# Side-chain changes in a minibinder against a PrlF antitoxin

The target is the bifunctional DNA-binding transcriptional regulator and antitoxin of the YhaV-PrlF toxin-antitoxin module from Streptomycetaceae.

Target sequence: MDGLPASVDHDILAHRSIAAIATIRETLGCTVHQAVDAYARRYEELRRDRPGDFRQELRGDRPKDFRPSPEE

Starting minibinder sequence: SFKELEKLIEKILNLLEKFENLVNSAVDPKLPAKVKEKFEARFLKLVKLVHKNYEAKASEKIIEKIKKILIKTLKEIKKTLKEFQKIDAELRAN

Structure prediction before any mutation:
Amino acid sequence: MDGLPASVDHDILAHRSIAAIATIRETLGCTVHQAVDAYARRYEELRRDRPGDFRQELRGDRPKDFRPSPEE
Amino acid sequence: SFKELEKLIEKILNLLEKFENLVNSAVDPKLPAKVKEKFEARFLKLVKLVHKNYEAKASEKIIEKIKKILIKTLKEIKKTLKEFQKIDAELRAN
């Protein structure tokens, strides 16, 4: 346990980056930059170790039925 | 000062949390979700920019330029969030 609430991983996997960063900052009492850095490290760990657990945010996950798409 | 920049970053973070709450509860979250994602990406880049310049011990002129960018971003997010909150309230009333 890295001293972070389990909700951080859940938020990362659900693409709630801001919520994860805010929780890290509050829990660790660190700067926002330190929280972003910790978020980035955990994100890469989760992407490597649990890639299938990430919530679907690809274009296929948001079809053309009036929902916004994270298109470029 | 960099303390001022940190406070602005915290204010932007708080606004983005409110934006996320709006998206999660909105009657029509489609456009708010897309706009929120754009602001989140910009926020992450701005956090890295502030830290980079902190590590480089950037001049007061550079700090003031970054401060102006953060203030502009904060105002944009506030205005946009208020607009979507108003639209969502109108949709709920009908």
């Amino acid at each position: 346990m890295d001293g972070l609430p389990a909700s951080v991983d859940h938020d990362i996997l659900a693409h709630r980056s801001i919520a994860a960063i805010a929780t890290i900052r509050e829990t660790l009492g660190c700067t926002v930059h330190q929280a972003v850095d910790a978020y980035a490290r955990r994100y890469e760990e989760l992407r490597r170790d649990r890639p299938g657990d990430f919530r679907q945010e690809l274009r296929g996950d948001r079809p053309k039925d009036f929902r916004p798409s994270p298109e470029e | 000062s960099f303390k001022e920049l940190e406070k602005l970053i915290e204010k932007i973070l708080n606004l983005l949390e409110k934006f996320e709450n709006l998206v999660n509860s909105a009657v029509d979250p489609k456009l708010p979700a897309k706009v929120k994602e754009k602001f989140e990406a910009r926020f992450l880049k701005l956090v890295k920019l502030v830290h980079k310049n902190y590590e480089a011990k950037a001049s007061e002129k550079i700090i003031e330029k970054i401060k102006k960018i953060l203030i502009k971003t904060l105002k944009e997010i506030k205005k946009t969030l208020k607009e979507f909150q108003k639209i969502d309230a109108e949709l709920r009333a009908n």

Every structure and every effect on binding described here is computed, not measured.

## Mutant 1

Glu10, in the binder's first helix, lies against target Arg25 and forms a salt bridge with it. Does valine in place of Glu10 leave predicted binding unchanged?

No, predicted binding goes up sharply, and this mutant becomes the current lead. Val10 still touches Arg25, without the salt bridge. The binder shifts, and its Glu6 gains a hydrogen bond to the backbone of target Val32, which may more than repay the lost charge pair.

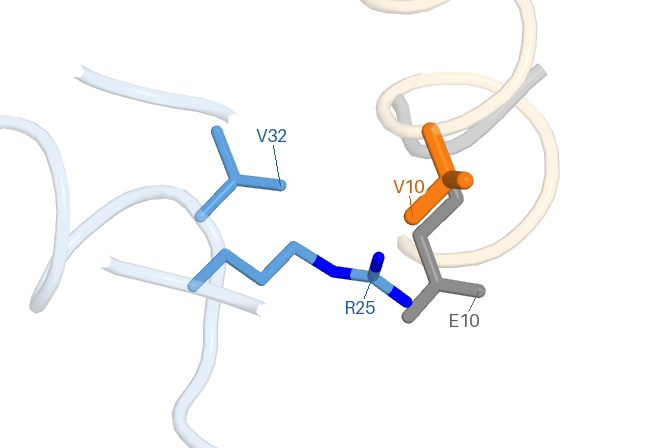
Valine (orange) in place of binder Glu10 (gray), with target Arg25 and Val32 in blue. Dashes in these pictures mark polar contacts in a single prediction; the discussion ignores those that don't recur across predictions.

## Mutant 2

In the current lead, first-helix Glu20 touches target Arg16 and Ile18 and hydrogen-bonds to the target backbone at Ser17, Ile18 and Ala19. Is binding lost with aspartate in place of Glu20?

Yes, predicted binding declines steeply, and Glu20 stays. The mutant cannot be placed reliably on the target. Aspartate keeps the charge but is one carbon shorter, so it probably cannot reach that backbone.

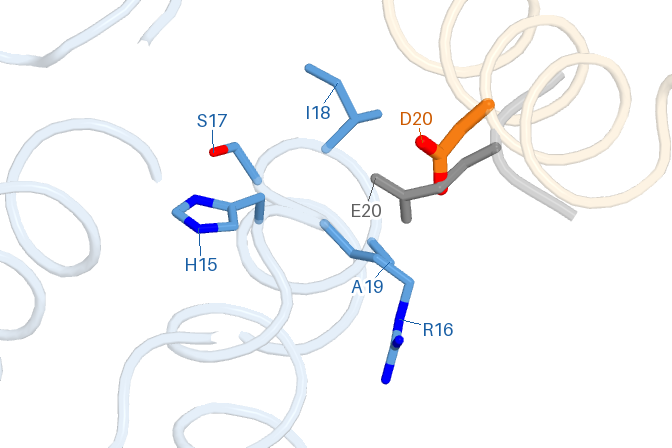
Aspartate in place of binder Glu20, with target residues His15 through Ala19.

## Mutant 3

Binder Leu15, in the first helix, makes no lasting contact with the target. Does a mutant with valine in place of Leu15 gain or lose affinity compared with the current lead?

It gains predicted affinity, and the change is carried forward. Val15 has no lasting contact either, so the interface offers no explanation.

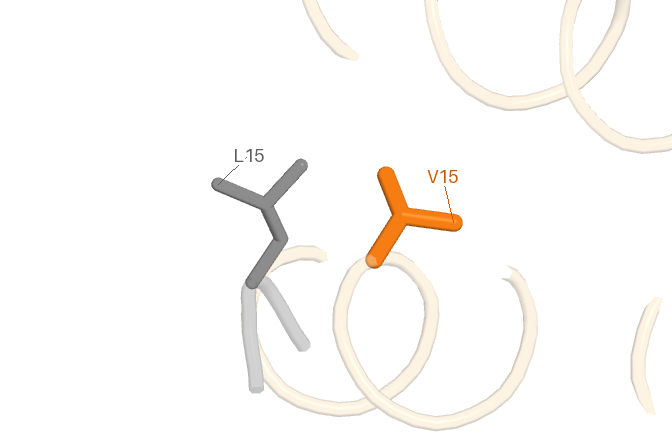
Valine in place of binder Leu15, with no target residue near enough to draw.

## Mutant 4

Asp28 sits in a binder loop and has no regular partner on the target. What happens to predicted affinity with serine in place of Asp28?

Predicted affinity holds about steady, and the change is not kept. Ser28 also stays out of the interface, suggesting that the charge here matters little.

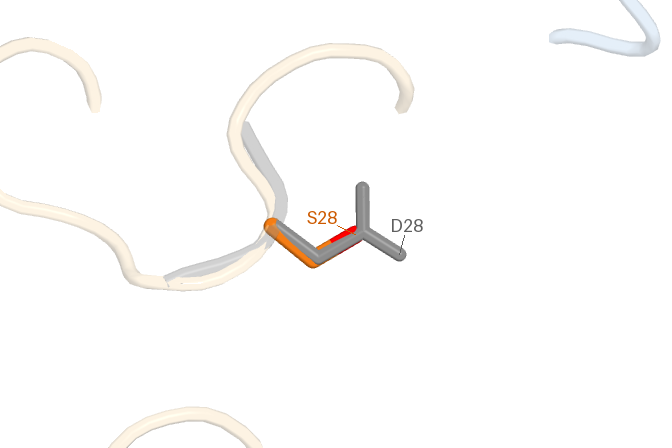
Serine in place of binder Asp28, with the old binder overlaid on the new pose and no target residue nearby.

## Mutant 5

Glu6, early in the binder's first helix, rests on target Thr31 and hydrogen-bonds to the backbone of target Val32. Does aspartate in place of Glu6 leave binding unchanged?

No, modelled binding goes far down, and Glu6 is retained. Asp6 only grazes target His33, the binder shifts, and its Val47 loses contact with target Val32. The shorter side chain seems unable to make a backbone bond that helps position the binder.

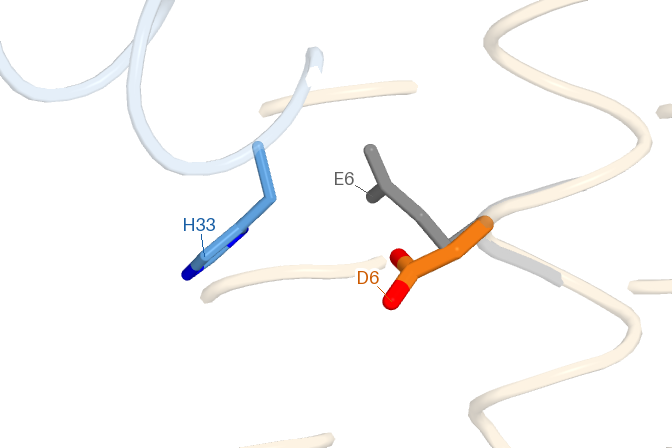
Aspartate in place of binder Glu6 near target His33, with the old binder overlaid on the new pose.

## Mutant 6

Binder Glu17, in the first helix, lies against target Ile18. Is binding lost with valine in place of Glu17?

No, the prediction is a gain, and this mutant becomes the current lead. Val17 keeps the Ile18 contact, and a nonpolar side chain plausibly suits that hydrophobic neighbour better. The gain comes even though binder Glu20 stops touching Ile18 and loses its bonds to the target backbone at Ser17 and Ile18.

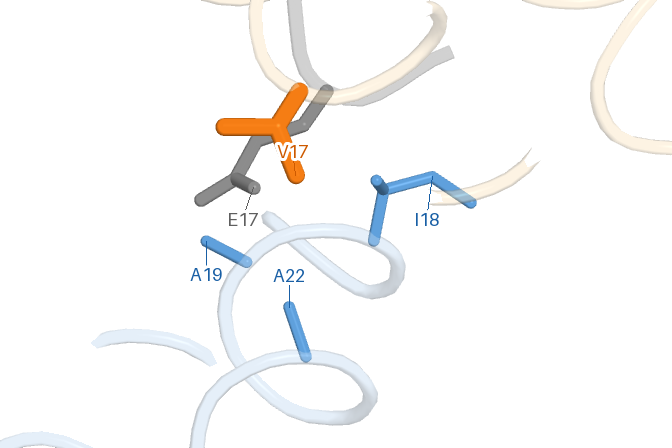
Valine in place of binder Glu17, with target Ile18, Ala19 and Ala22.

## Mutant 7

Leu13, in the binder's first helix, nestles against Ile21 and Ala22 on a target helix. Does the binder gain or lose affinity with valine in place of Leu13?

It loses a great deal of predicted affinity, so Leu13 stays. Val13 touches target Ala22 and Val32 but misses Ile21. Binder Glu20 regains its earlier contacts with target Ser17 and Ile18, which apparently cannot make up for leucine's longer reach.

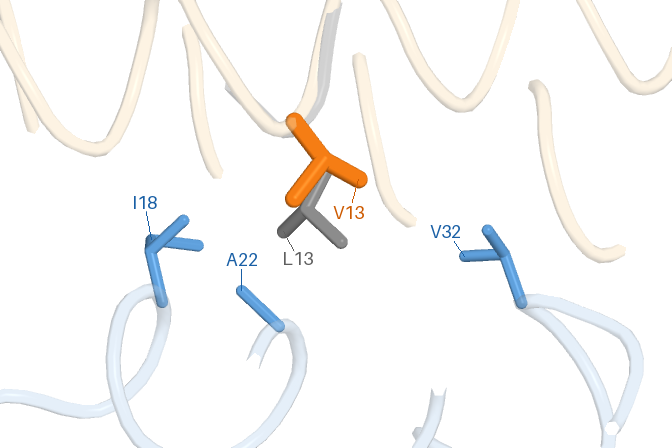
Valine in place of binder Leu13 near target Ile18, Ala22 and Val32, with the old binder overlaid on the new pose.

## Mutant 8

Binder Leu22 belongs to the first helix and does not consistently touch the target. How does predicted affinity respond to phenylalanine in place of Leu22?

Predicted affinity stays roughly level, and the current lead stands. Binder Leu13 picks up a contact with target Ile18, but the new ring finds no partner on the target, which may be why it adds little.

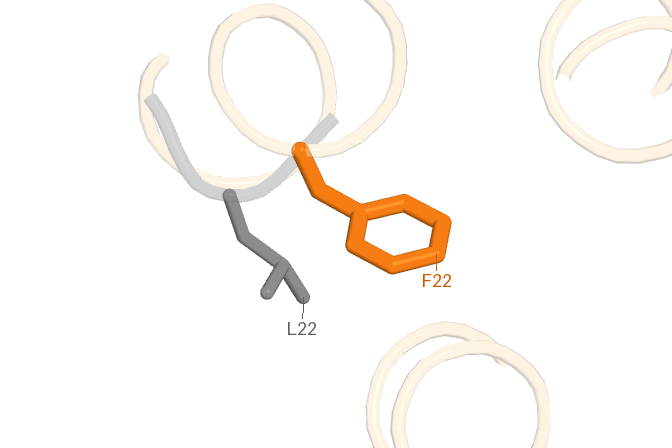
Phenylalanine in place of binder Leu22, with no target residue close enough to show.

## Mutant 9

Leu16, in the binder's first helix, presses against target Ile18. Does isoleucine in place of Leu16 leave binding unchanged?

No, computed binding drops sharply, and the change is discarded. Ile16 still touches Ile18, so the contacts alone do not explain the loss. Isoleucine branches closer to the backbone than leucine, a shape that may fit poorly here.

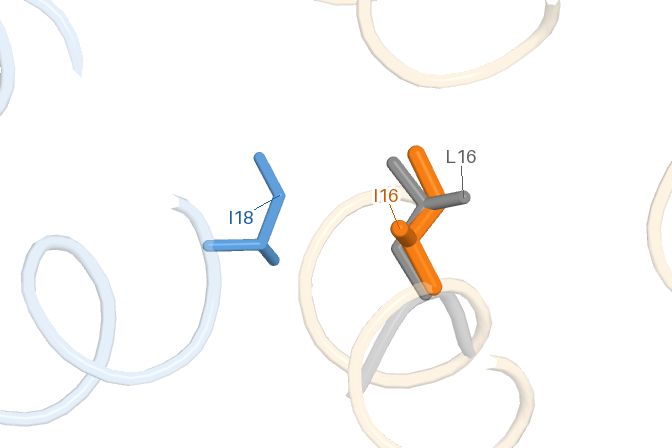
Isoleucine in place of binder Leu16 beside target Ile18, with the old binder overlaid on the new pose.

## Mutant 10

Binder Glu20 now touches target Arg16 and hydrogen-bonds to the backbone of target Ala19. Is binding lost with leucine in place of Glu20?

Yes, predicted binding declines greatly, and Glu20 remains. Leu20 touches Arg16 and Ala19, and binder Leu13 adds a contact with target Ile18. Leucine's side chain cannot accept a hydrogen bond, however, and the backbone amides at the start of this target helix probably need an acceptor.

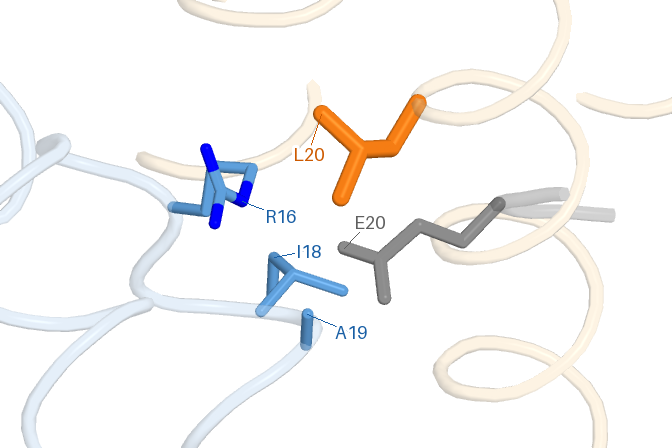
Leucine in place of binder Glu20, with target Arg16, Ile18 and Ala19.

## Mutant 11

Val47, in the binder's second helix, sits against target Val32 and His33. Compared with the current lead, does a mutant with tryptophan in place of Val47 gain or lose affinity?

It loses heavily in predicted affinity and is set aside. No dependable bound arrangement emerges, most likely because the indole ring is too large for the space between the helices.

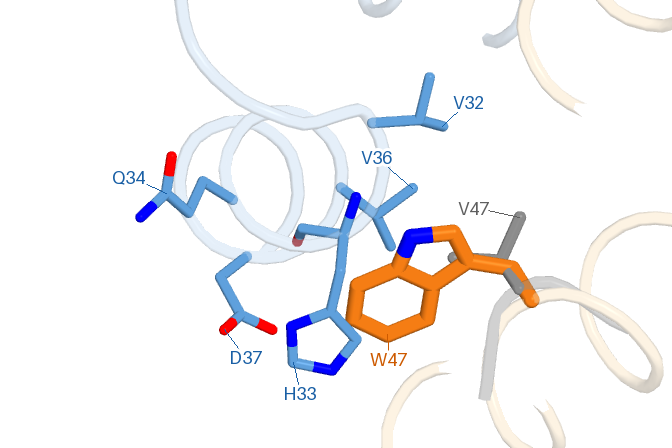
Tryptophan in place of binder Val47, overlaid on the earlier pose, with target Val32, His33, Gln34, Val36 and Asp37.

## Mutant 12

Binder Leu16 offers a nonpolar surface to target Ile18. What happens to predicted affinity with glutamine in place of Leu16?

Predicted affinity falls, though less than with isoleucine, and Leu16 is kept. Gln16 still reaches Ile18, but its polar amide is probably a poorer partner. Together, the two mutants suggest that shape counts here at least as much as hydrophobicity.

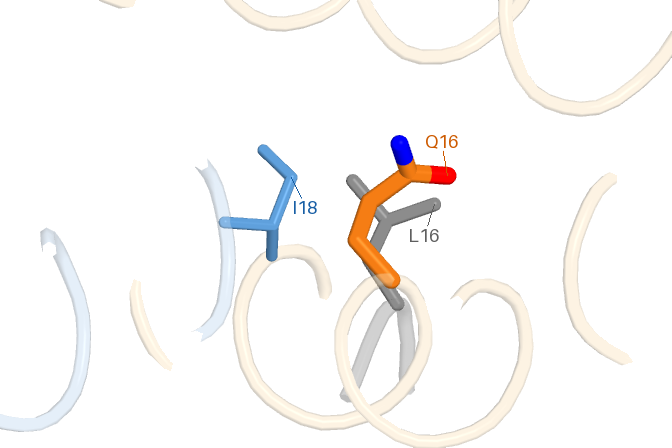
Glutamine in place of binder Leu16, beside target Ile18.

## Mutant 13

Binder Val47 meets target Val32 and His33 with a small, branched side chain. Does isoleucine in place of Val47 leave binding unchanged?

Yes, predicted binding is essentially unchanged, and Val47 stays. Ile47 keeps both contacts. Binder Glu20 regains its contact and backbone bond with target Ile18, and binder Leu44 reaches target Asp65, while binder Phe43 leaves target Val32. There seems to be room for one extra carbon, without net benefit.

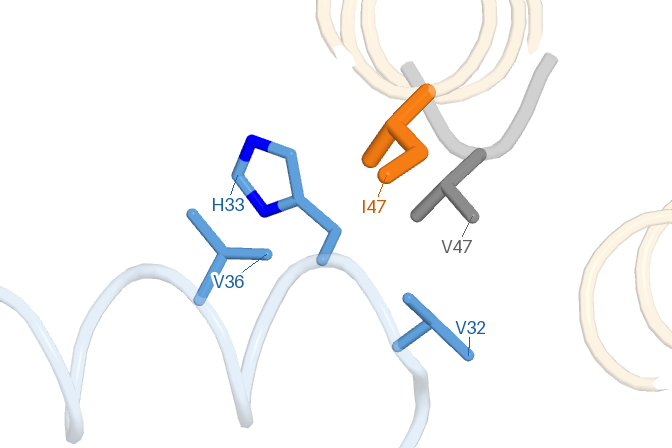
Isoleucine in place of binder Val47, with target Val32, His33 and Val36.

## Mutant 14

His51, in the binder's second helix, leans on target His33. Is binding lost with arginine in place of His51?

Yes, modelled binding declines steeply, and His51 is retained. Arg51 touches His33, hydrogen-bonds to its backbone and forms a salt bridge with target Asp37. His33 also gains a bond to the backbone of binder Val47 and a contact with binder Val50, while binder Leu13 reaches target Ile18.

However, binder Phe43 and Val47 both lose target Val32, and binder Glu6 loses target Thr31. That packing may be worth more than the new polar interactions.

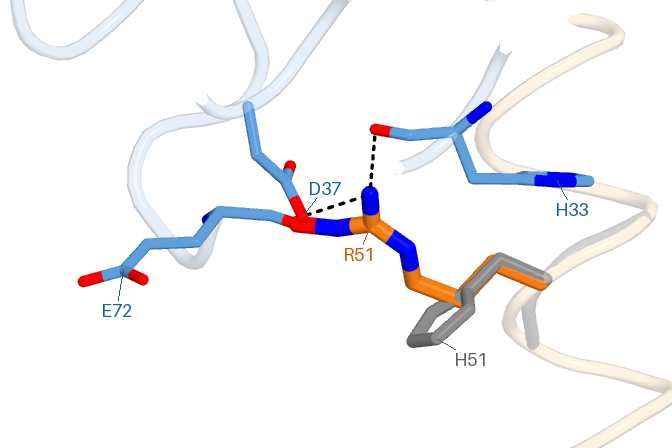
Arginine in place of binder His51 near target His33, Asp37 and Glu72, with the old binder overlaid on the new pose.

## Mutant 15

Binder Glu6 touches target Thr31 and bonds to the backbone of target Val32. Does the binder gain or lose affinity with glutamine in place of Glu6?

It suffers a large predicted loss, and the change is dropped. Gln6 merely brushes Thr31, and the backbone bond is gone. Since aspartate preserves the charge and glutamine the length, this position appears to need both.

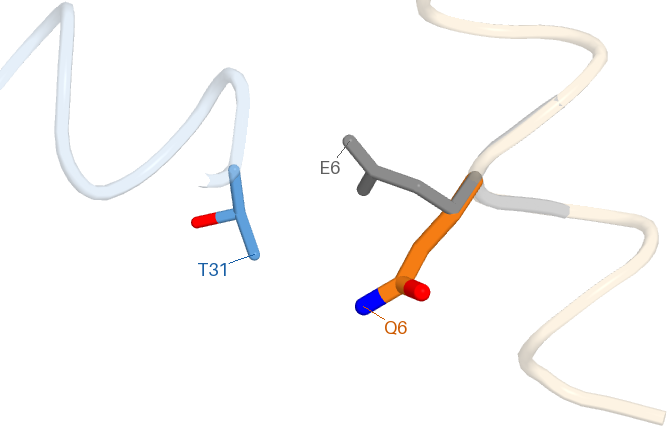
Glutamine in place of binder Glu6 near target Thr31, with the old binder overlaid on the new pose.

## Mutant 16

Binder Leu13 fits against target Ile21 and Ala22. How does predicted affinity respond to tryptophan in place of Leu13?

Predicted affinity falls a long way, and the current lead stands. The mutant has no convincing placement on the target. Tryptophan is probably too bulky where valine is too short, which points to a medium-sized space.

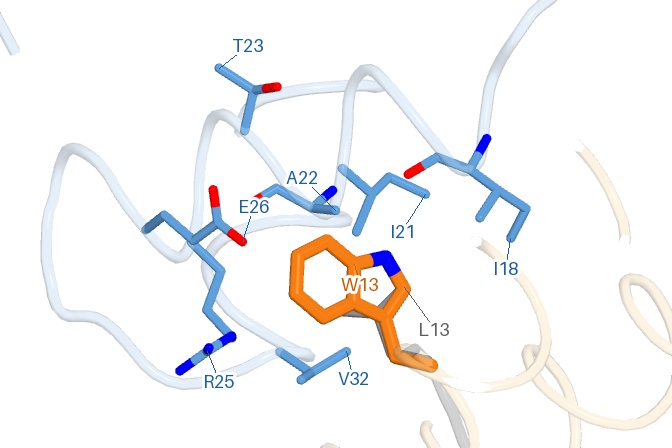
Tryptophan in place of binder Leu13, overlaid on the earlier pose, with target residues including Ile18, Ile21, Ala22, Arg25 and Val32.

## Mutant 17

Glu40, in the binder's second helix, touches target Ile18. Does lysine in place of Glu40 leave binding unchanged?

No, predicted binding goes up, and this mutant becomes the current lead. Lys40 keeps the Ile18 contact, hydrogen-bonds to target Ser17 and reaches Phe66 in a target loop. The binder shifts, and its Glu20 recovers its contact and backbone bond with Ile18. Lysine's long hydrocarbon stem and hydrogen-donating tip plausibly suit this mixed surface.

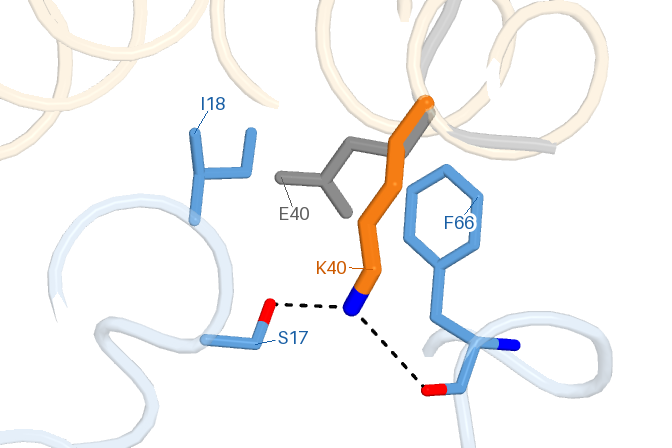
Lysine in place of binder Glu40 near target Ser17, Ile18 and Phe66, with the old binder overlaid on the new pose.

## Mutant 18

Binder Lys38, in the second helix, has no persistent contact with the target. Is binding lost with arginine in place of Lys38?

No, predicted binding is preserved at about the same level, and the change is not adopted. Arg38 also lacks a steady partner. The binder shifts and its Glu37 parts from target Pro63, suggesting that this contact contributes little.

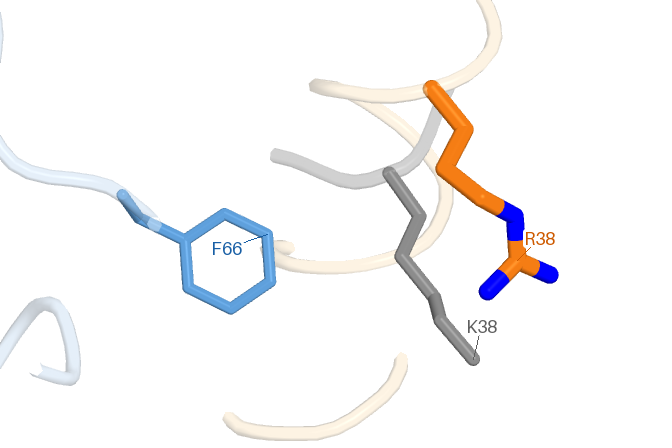
Arginine in place of binder Lys38, with target Phe66.

## The resulting design

The best design overall has valine in place of Glu10, Leu15 and Glu17, and lysine in place of Glu40. Its interface is modelled with confidence, and its predicted binding is far better than that of the start.

Final sequence: SFKELEKLIVKILNVLVKFENLVNSAVDPKLPAKVKEKFKARFLKLVKLVHKNYEAKASEKIIEKIKKILIKTLKEIKKTLKEFQKIDAELRAN

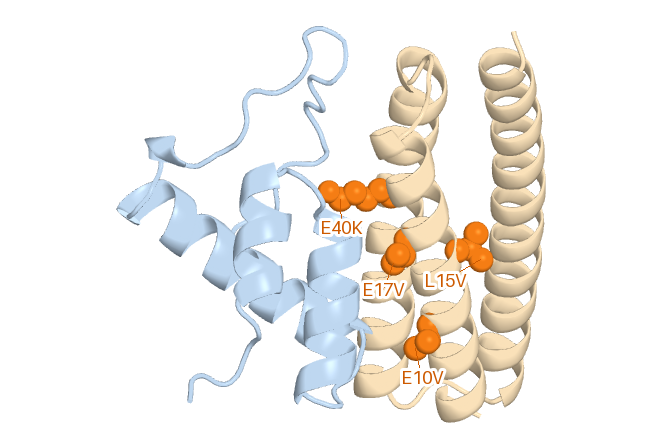
The whole final complex, with the target pale blue, the binder pale orange and the side chains that differ from the start as orange spheres.

## What this target wants from a binder

The predictions favor a hydrophobic first-helix face with a glutamate at each end. Binder Glu6 bonds to the target backbone at Val32, and binder Glu20 to the target backbone from Ser17 to Ala19. Both appear to need glutamate's charge and full length.

Between them, the predictions favor leucine at binder position 13, against target Ile21 and Ala22, and at position 16, against target Ile18. Valine fares better than glutamate at binder positions 10 and 17, and better than leucine at 15, for no evident reason in that last case.

On the binder's second helix, they favor lysine at 40, valine or isoleucine at 47, and histidine over arginine at 51. Binder Ile9 and Phe43 cover target Val32, and binder Leu44 covers target Val36, though no mutant tests these positions.

The predictions argue against shortening or neutralizing either anchoring glutamate, putting tryptophan at binder position 13 or 47, and using valine at 13 or isoleucine or glutamine at 16. They also suggest that a new salt bridge is a poor trade for the packing around target Thr31 and Val32.